User: Which surface does the binder cover? The target is an N-acetyltransferase from Halobacillus.

Target: MKYNIRKAKAADAEEIAKVSTSSWKSTYENILPDSFLSSLDPRNKRSKWEEFIVEEAENFVYVVETMDGEVVGFCHGGLERTRNYPFRGELYAIYFYKEVQGDGLGQKLLEVLARKLQSEGIQSMLVWVLEENPYRRFYETLGGAVLDEKQITIDGYELTEVAYGWTDVSVMINN

Starting minibinder: SVPARLIDDFYEAMRRSGLKDPRLRRLAREVEDAERLSREKKERLLEEIERYVEENASDRKARFYALYLAEIIKSMLEQQ

Computed backbone of the complex, before any changes:
């Protein structure tokens, strides 16, 4: 199946929220409580995604769509949120419907994000990912180096996040 | 050559975060000039940075700064 990658539009917000919610449920089903995952509702996230998409200076949002125009994946990046680290860019989220995972779309999306970061004069990036996320090795295959771990709390549950970093995002581009 | 932007980002981040660490600043200066170093000297600089990481294992911010420098040196070593 062929896919198209493009910059997100405000009209994509509902579909992005659906992909995000579906991917959270499928990715974390054995990591986070079922009650928490069942409470996730994409309708509660539509306006927030609209806000992110229209704030283009702060939010770099790209979608993967089928040839019929169905959004099946997205990424969301921007400046590193704390402003306290030398890594200037950050990948905030990357998610796909489970059915399209493994098609190399994550690498293609991150290549587009990396080009955007470079166009803004940003050469470095980090991402935080749950330690138990079964797909986190994806970042290692793209040349990300393990930087650190931290404890976070989601719905009262303590979890570990791992940071991956790149001092040169161009390694995601090409090949 | 070490991209000037990466080192400028390091110093700007130290200023923004209020991190005052003379050893990290000295390491950053050594990394800034590291392209001229032999492979052996780059490896020794990387080892010094990694020792800093071990000695500061409980300080996440300091560790991130050191690992950023380590990645720059590793990139140079991969080009040789």
């Amino acid at each position: 199946m062929k896919y198209n990658i493009r910059k997100a539009k405000a009209a994509d917000a509902e579909e992005i929220a659906k992909v995000s919610t579906s991917s959270w449920k499928s990715t974390y089903e054995n990591i986070l409580p079922d009650s928490f995952l069942s409470s996730l509702d994409p309708r509660n996230k539509r306006s927030k995604w609209e806000e992110f998409i229209v704030e283009e200076a702060e939010n770099f949002v790209y979608v993967v769509e089928t040839m019929d125009g169905e959004v099946v994946g997205f990424c969301h990046g921007g400046l590193e949120r704390t402003r306290n680290y030398p890594f200037r860019g950050e990948l905030y989220a990357i998610y796909f419907y489970k059915e399209v995972q493994g098609d190399g779309l994550g690498q293609k999306l991150l290549e587009v994000l990396a080009r955007k970061l470079q166009s803004e004069g940003i050469q470095s990036m980090l991402v935080w990912v749950l330690e138990e996320n079964p797909y986190r090795r994806f970042y290692e295959t793209l040349g990300g180096a393990v930087l650190d771990e931290k404890q976070i709390t989601i719905d009262g549950y303590e979890l570990t996040e791992v940071a991956y970093g790149w001092t040169d995002v161009s390694v995601m581009i090409n090949n | 050559s070490v991209p000037a932007r990466l080192i400028d980002d390091f110093y700007e981040a130290m200023r923004r975060s209020g991190l005052k660490d003379p050893r990290l600043r000295r390491l950053a200066r050594e990394v800034e000039d590291a392209e001229r170093l032999s492979r052996e000297k780059k490896e020794r600089l990387l080892e010094e940075i990694e020792r800093y990481v071990e000695e500061n294992a409980s300080d996440r911010k300091a560790r991130f700064y050191a690992l950023y420098l380590a990645e720059i040196i590793k990139s140079m070593l991969e080009q040789q």

Expert: It covers the target's Arg83 to Arg88 loop, the strand around Leu147 and Asp148, and the loop residue Thr167, using its first and fourth helices. All structures and outcomes here come from computed predictions, and none is measured.

User: As a first step, would the binder mutations Tyr65Trp and Glu71Gln tighten or loosen its grip?

Expert: Loosen it greatly, the model predicts. Tyr65, on the fourth helix, hydrogen-bonds to the backbone of target Asn84 and rests against Tyr85 and Pro86, whereas tryptophan only grazes that loop. Gln71 trades target Ala145 for hydrogen bonds to Gly165 and Thr167, which apparently fail to compensate. The starting design remains the template, the best so far, on which each step builds.

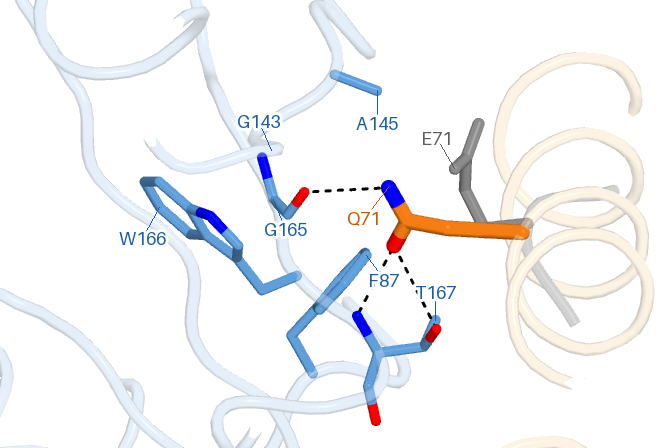
Glu71Gln near target Ala145, Gly165 and Thr167, with the old side chain gray, the new one orange and target residues blue. Dashes in these pictures mark polar contacts in a single prediction; a bond that most other predictions lack is treated as absent in the text.

User: Are Arg63Gln and Tyr68Leu harmful or helpful to the complex?

Expert: Very harmful, by prediction, and the binder can no longer be placed reliably. In the template, Arg63 forms a salt bridge with target Asp148, and Tyr68 lies against Pro86, Phe87 and Thr167. Losing either the charge or the flat ring could be responsible.

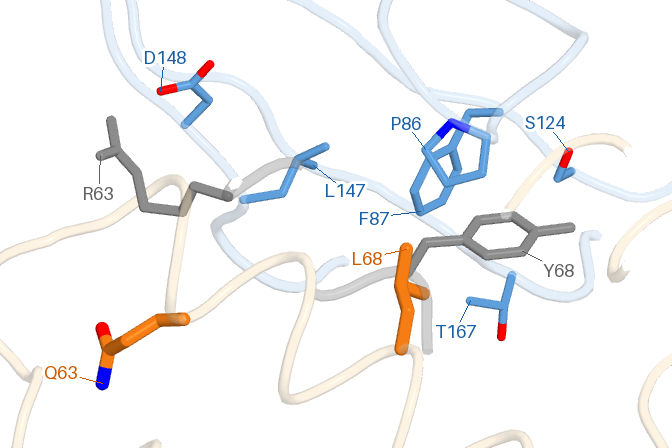
Tyr68Leu and Arg63Gln with target Pro86, Phe87, Asp148 and Thr167.

User: Is Phe64Ile deleterious to binding?

Expert: No, it is predicted to be advantageous, and it enters the template. Phe64 reaches into a largely hydrophobic patch that includes target Tyr85, Phe87, Leu126, Trp128 and Leu147. Isoleucine touches only Tyr85, Phe87 and Asp148, but binder Asp9 gains a salt bridge with target Arg88, and Glu71 reaches Thr167. Perhaps the smaller side chain lets both helices settle better.

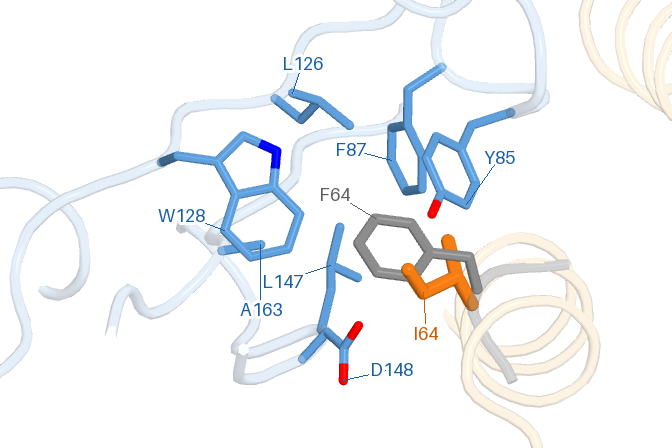
Phe64Ile among target Tyr85, Phe87, Trp128 and Leu147.

User: Would Val2Asn with Tyr68Trp tighten or loosen the grip?

Expert: The prediction is a much looser grip, with no dependable placement, so both are dropped. Val2, at the start of the first helix, only brushes target Gln123. Tryptophan may be too bulky for Tyr68's place beside Pro86 and Phe87, though its effect is not isolated.

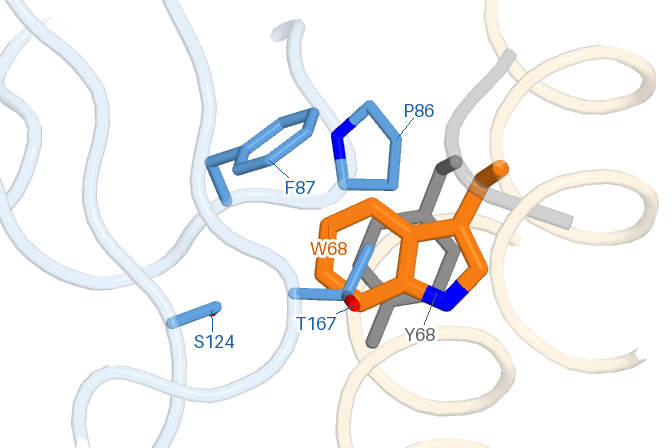
Tyr68Trp beside target Pro86, Phe87 and Thr167.

User: Do Lys61Ile and Tyr68Phe harm or help?

Expert: Neither; the predicted effect is roughly neutral, and the template stands. Ile61 leans on target Tyr85 as lysine does, and Phe68 keeps tyrosine's partners, although binder Ala13 loses touch with Tyr85. The lysine's charge and the tyrosine's hydroxyl both look dispensable.

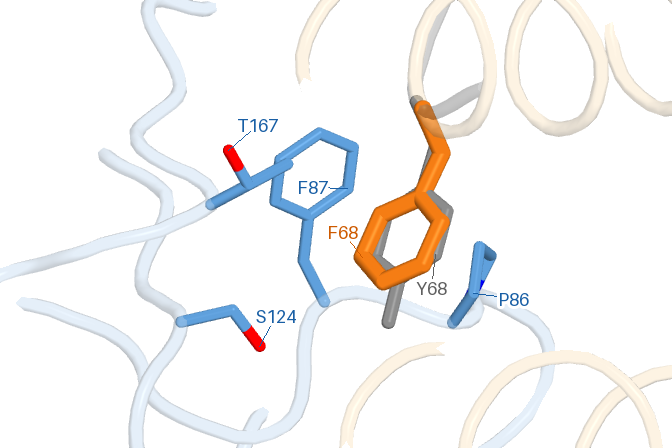
Tyr68Phe beside target Pro86, Phe87 and Thr167.

User: Is Ile72Phe deleterious?

Expert: Yes, severely so in the model, and Ile72 stays. Isoleucine sits against target Thr167, while phenylalanine hardly reaches it, and binder Leu6 loses Thr167 as well. The ring probably fits poorly where the two helices meet this residue.

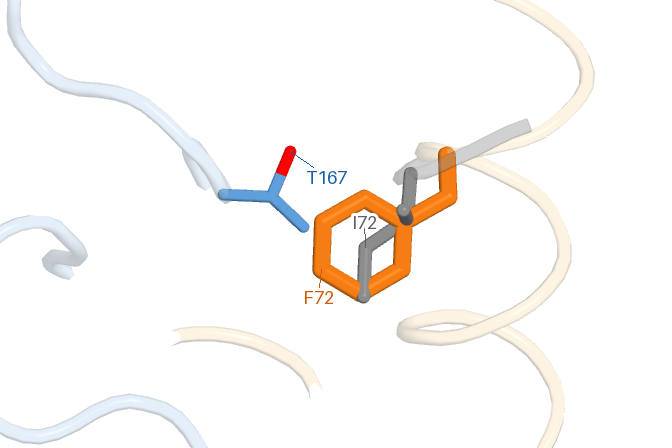
Ile72Phe near target Thr167.

User: Would Leu6Asn and Lys61Val tighten or loosen the hold?

Expert: Loosen it sharply, by prediction, leaving the binder's position uncertain, so neither is kept. Leu6 offers target Thr167 a nonpolar surface that the shorter, polar asparagine would struggle to replace. Position 61, beside target Tyr85, appears to tolerate isoleucine, which casts suspicion on Asn6 without clearing valine.

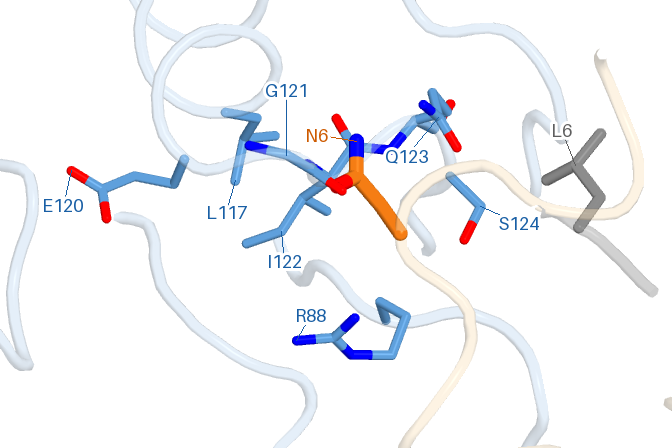
Leu6Asn, laid onto the earlier design's pose, with target Arg88, Gln123 and Ser124.

User: Is Tyr68Phe alone harmful or helpful?

Expert: Neither, as modelled, so the template keeps tyrosine. Both rings contact target Pro86, Phe87 and Thr167, suggesting that the ring does the work here and the hydroxyl adds little.

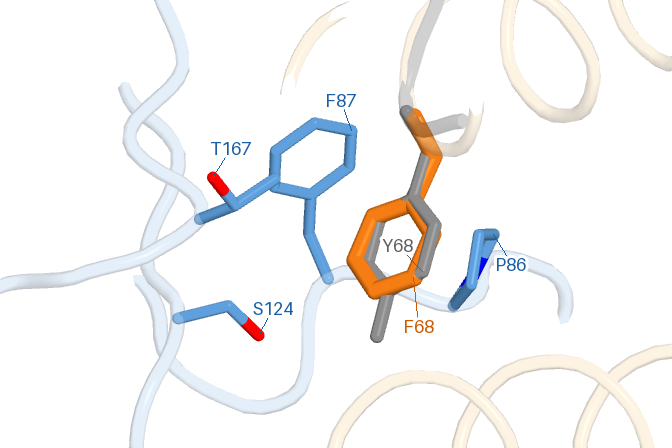
Tyr68Phe with target Pro86, Phe87, Ser124 and Thr167.

User: Is Asp9Glu deleterious to binding?

Expert: Yes, predicted binding is weaker, and Asp9 stays. On the first helix, aspartate forms a salt bridge with target Arg88. Glutamate still touches the arginine but loses the bridge, so the same charge on a longer side chain may be less well placed.

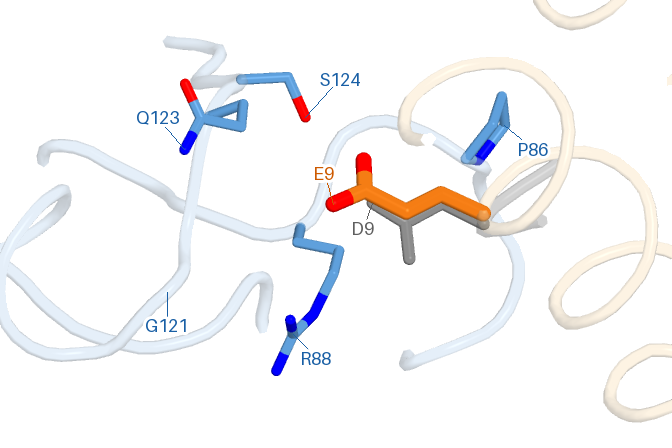
Asp9Glu near target Arg88.

User: Would Asp9Glu together with Arg60Met tighten or loosen the grip?

Expert: Loosen it, the model says, so the template is unchanged. Met60 touches target Asp148 but cannot form arginine's salt bridge with it. Here Glu9 does bridge to target Arg88, so a broken bridge may not fully explain glutamate's cost. Since Asp9Glu is unfavorable alone, methionine's share is unclear.

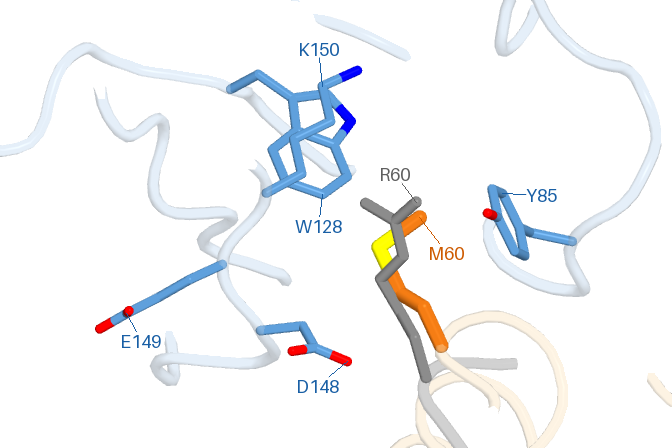
Arg60Met near target Trp128, Asp148 and Lys150.

User: Are Arg60Lys and Ile72Leu harmful or helpful?

Expert: They are predicted to be very harmful and are set aside. Lys60 hydrogen-bonds to the backbone of target Glu149 but loses the Asp148 salt bridge, and binder Asp9 loses its bridge to Arg88. Leu72 still meets target Thr167. Even conservative mutations can apparently upset charge pairing, though either could be the cause.

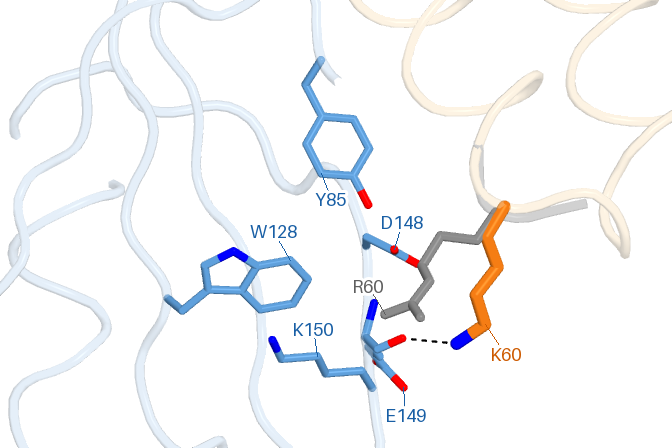
Arg60Lys near target Asp148 and Glu149.

User: Is Asp9Glu with Arg60Glu deleterious?

Expert: Yes, strongly, by prediction, and the template holds. Glu9 keeps the bridge to target Arg88, but Glu60 puts a negative charge beside target Asp148. The methionine version differs only at position 60 and suffers less, which points to repulsion.

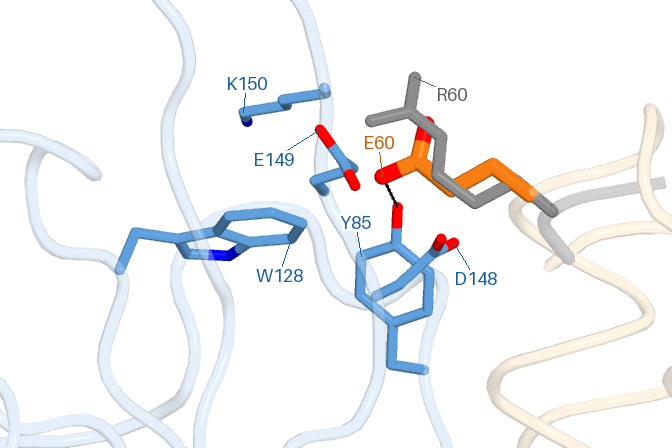
Arg60Glu near target Asp148 and Lys150.

User: Would Tyr65His and Leu67His tighten or loosen the grip?

Expert: Tighten it, according to the model, and both join the template. His67 preserves leucine's contact with target Leu147 and adds a hydrogen bond to its backbone. His65 gives up target Asn84 and Tyr85, retaining Pro86, while binder Lys61 now meets Asn84 and Glu71 leaves Thr167. The new bond to the strand is a plausible benefit, but neither histidine is tested alone.

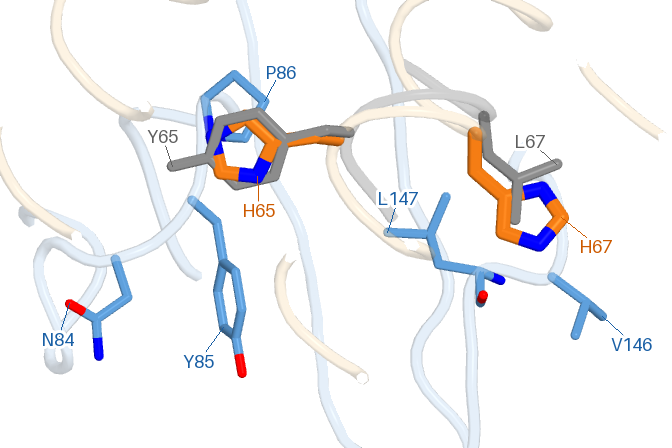
Tyr65His and Leu67His with target Asn84, Pro86 and Leu147.

User: Do Arg5Phe and Arg63Ala harm or help the complex?

Expert: The prediction shows great harm, so both arginines stay. Phe5 removes a positive charge near target Arg88 and touches Gln123, which looks favorable. Ala63, however, forfeits the salt bridge with target Asp148. That is the likelier cause, especially as the pair containing Arg63Gln also fares badly.

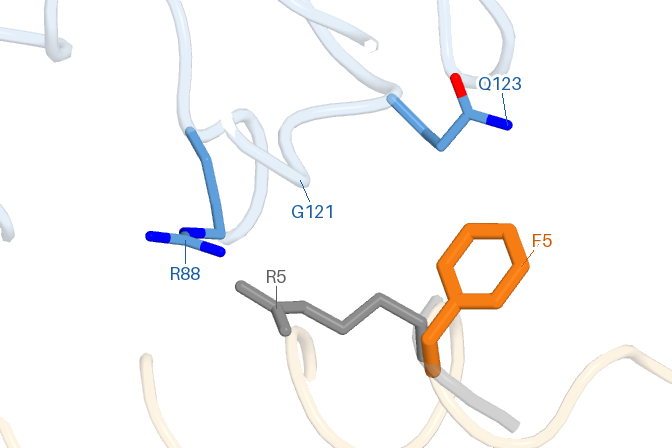
Arg5Phe near target Arg88 and Gln123.

User: Are Phe10Trp and Tyr68Met deleterious?

Expert: Yes, predicted binding falls steeply, and neither is adopted. Trp10, on the first helix, still touches target Pro86, and Met68 still meets Pro86, Phe87 and Thr167. These unchanged partners don't explain the loss.

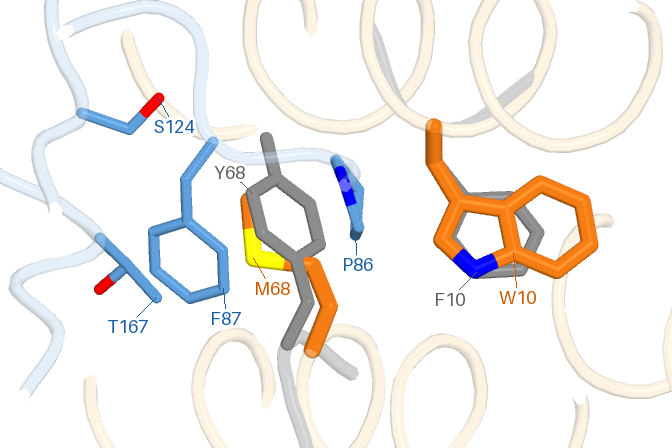
Tyr68Met and Phe10Trp with target Pro86, Phe87 and Thr167.

User: Would Val2Leu with Tyr68Phe tighten or loosen the grip?

Expert: Tighten it, by prediction, and both are carried forward. Val2 has no steady partner, whereas the longer leucine reaches target Gln123 and Asp168. Phe68 keeps the ring's contacts, and binder Glu71 regains Thr167. Tyr68Phe is neutral on the previous template, so leucine probably supplies the gain.

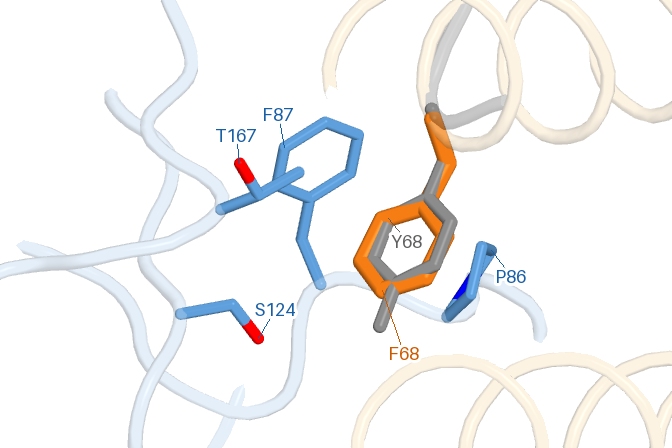
Tyr68Phe against target Pro86, Phe87 and Thr167.

User: Which design is best overall?

Expert: That last one, carrying Val2Leu, Phe64Ile, Tyr65His, Leu67His and Tyr68Phe. Its predicted binding is far better than the starting design's, and its interface is modelled with confidence.

Final minibinder: SLPARLIDDFYEAMRRSGLKDPRLRRLAREVEDAERLSREKKERLLEEIERYVEENASDRKARIHAHFLAEIIKSMLEQQ

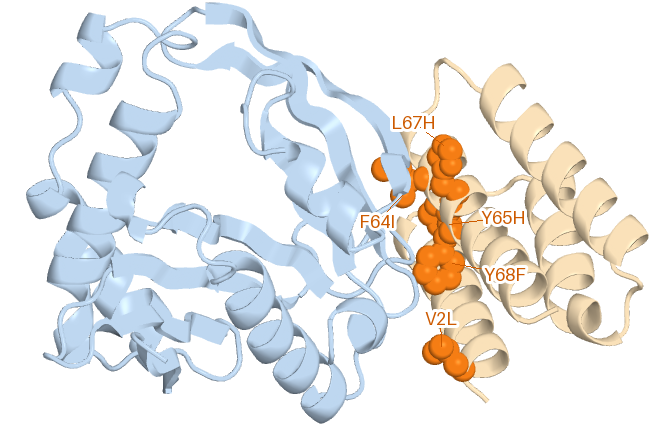
The final complex, with the target pale blue, the binder pale orange and side chains that differ from the start as orange spheres.

User: What does this target want from a binder?

Expert: The predictions favor a nonpolar center, with isoleucine over phenylalanine at binder position 64, by target Tyr85 and Phe87, and phenylalanine or tyrosine at 68, against Pro86. Around it, they favor arginines at 60 and 63 near target Asp148, aspartate at 9 facing Arg88, and the histidine pair at 65 and 67, the latter bonding to Leu147's backbone. Leucine at 2 extends the interface, while Leu6 and Ile72 are best left alone.

They disfavor a negative charge at 60, glutamate at 9 and phenylalanine at 72. On weaker evidence from paired mutations, they also disfavor losing Arg63, asparagine at 6, tryptophan at 10, 65 or 68, and a nonaromatic side chain at 68.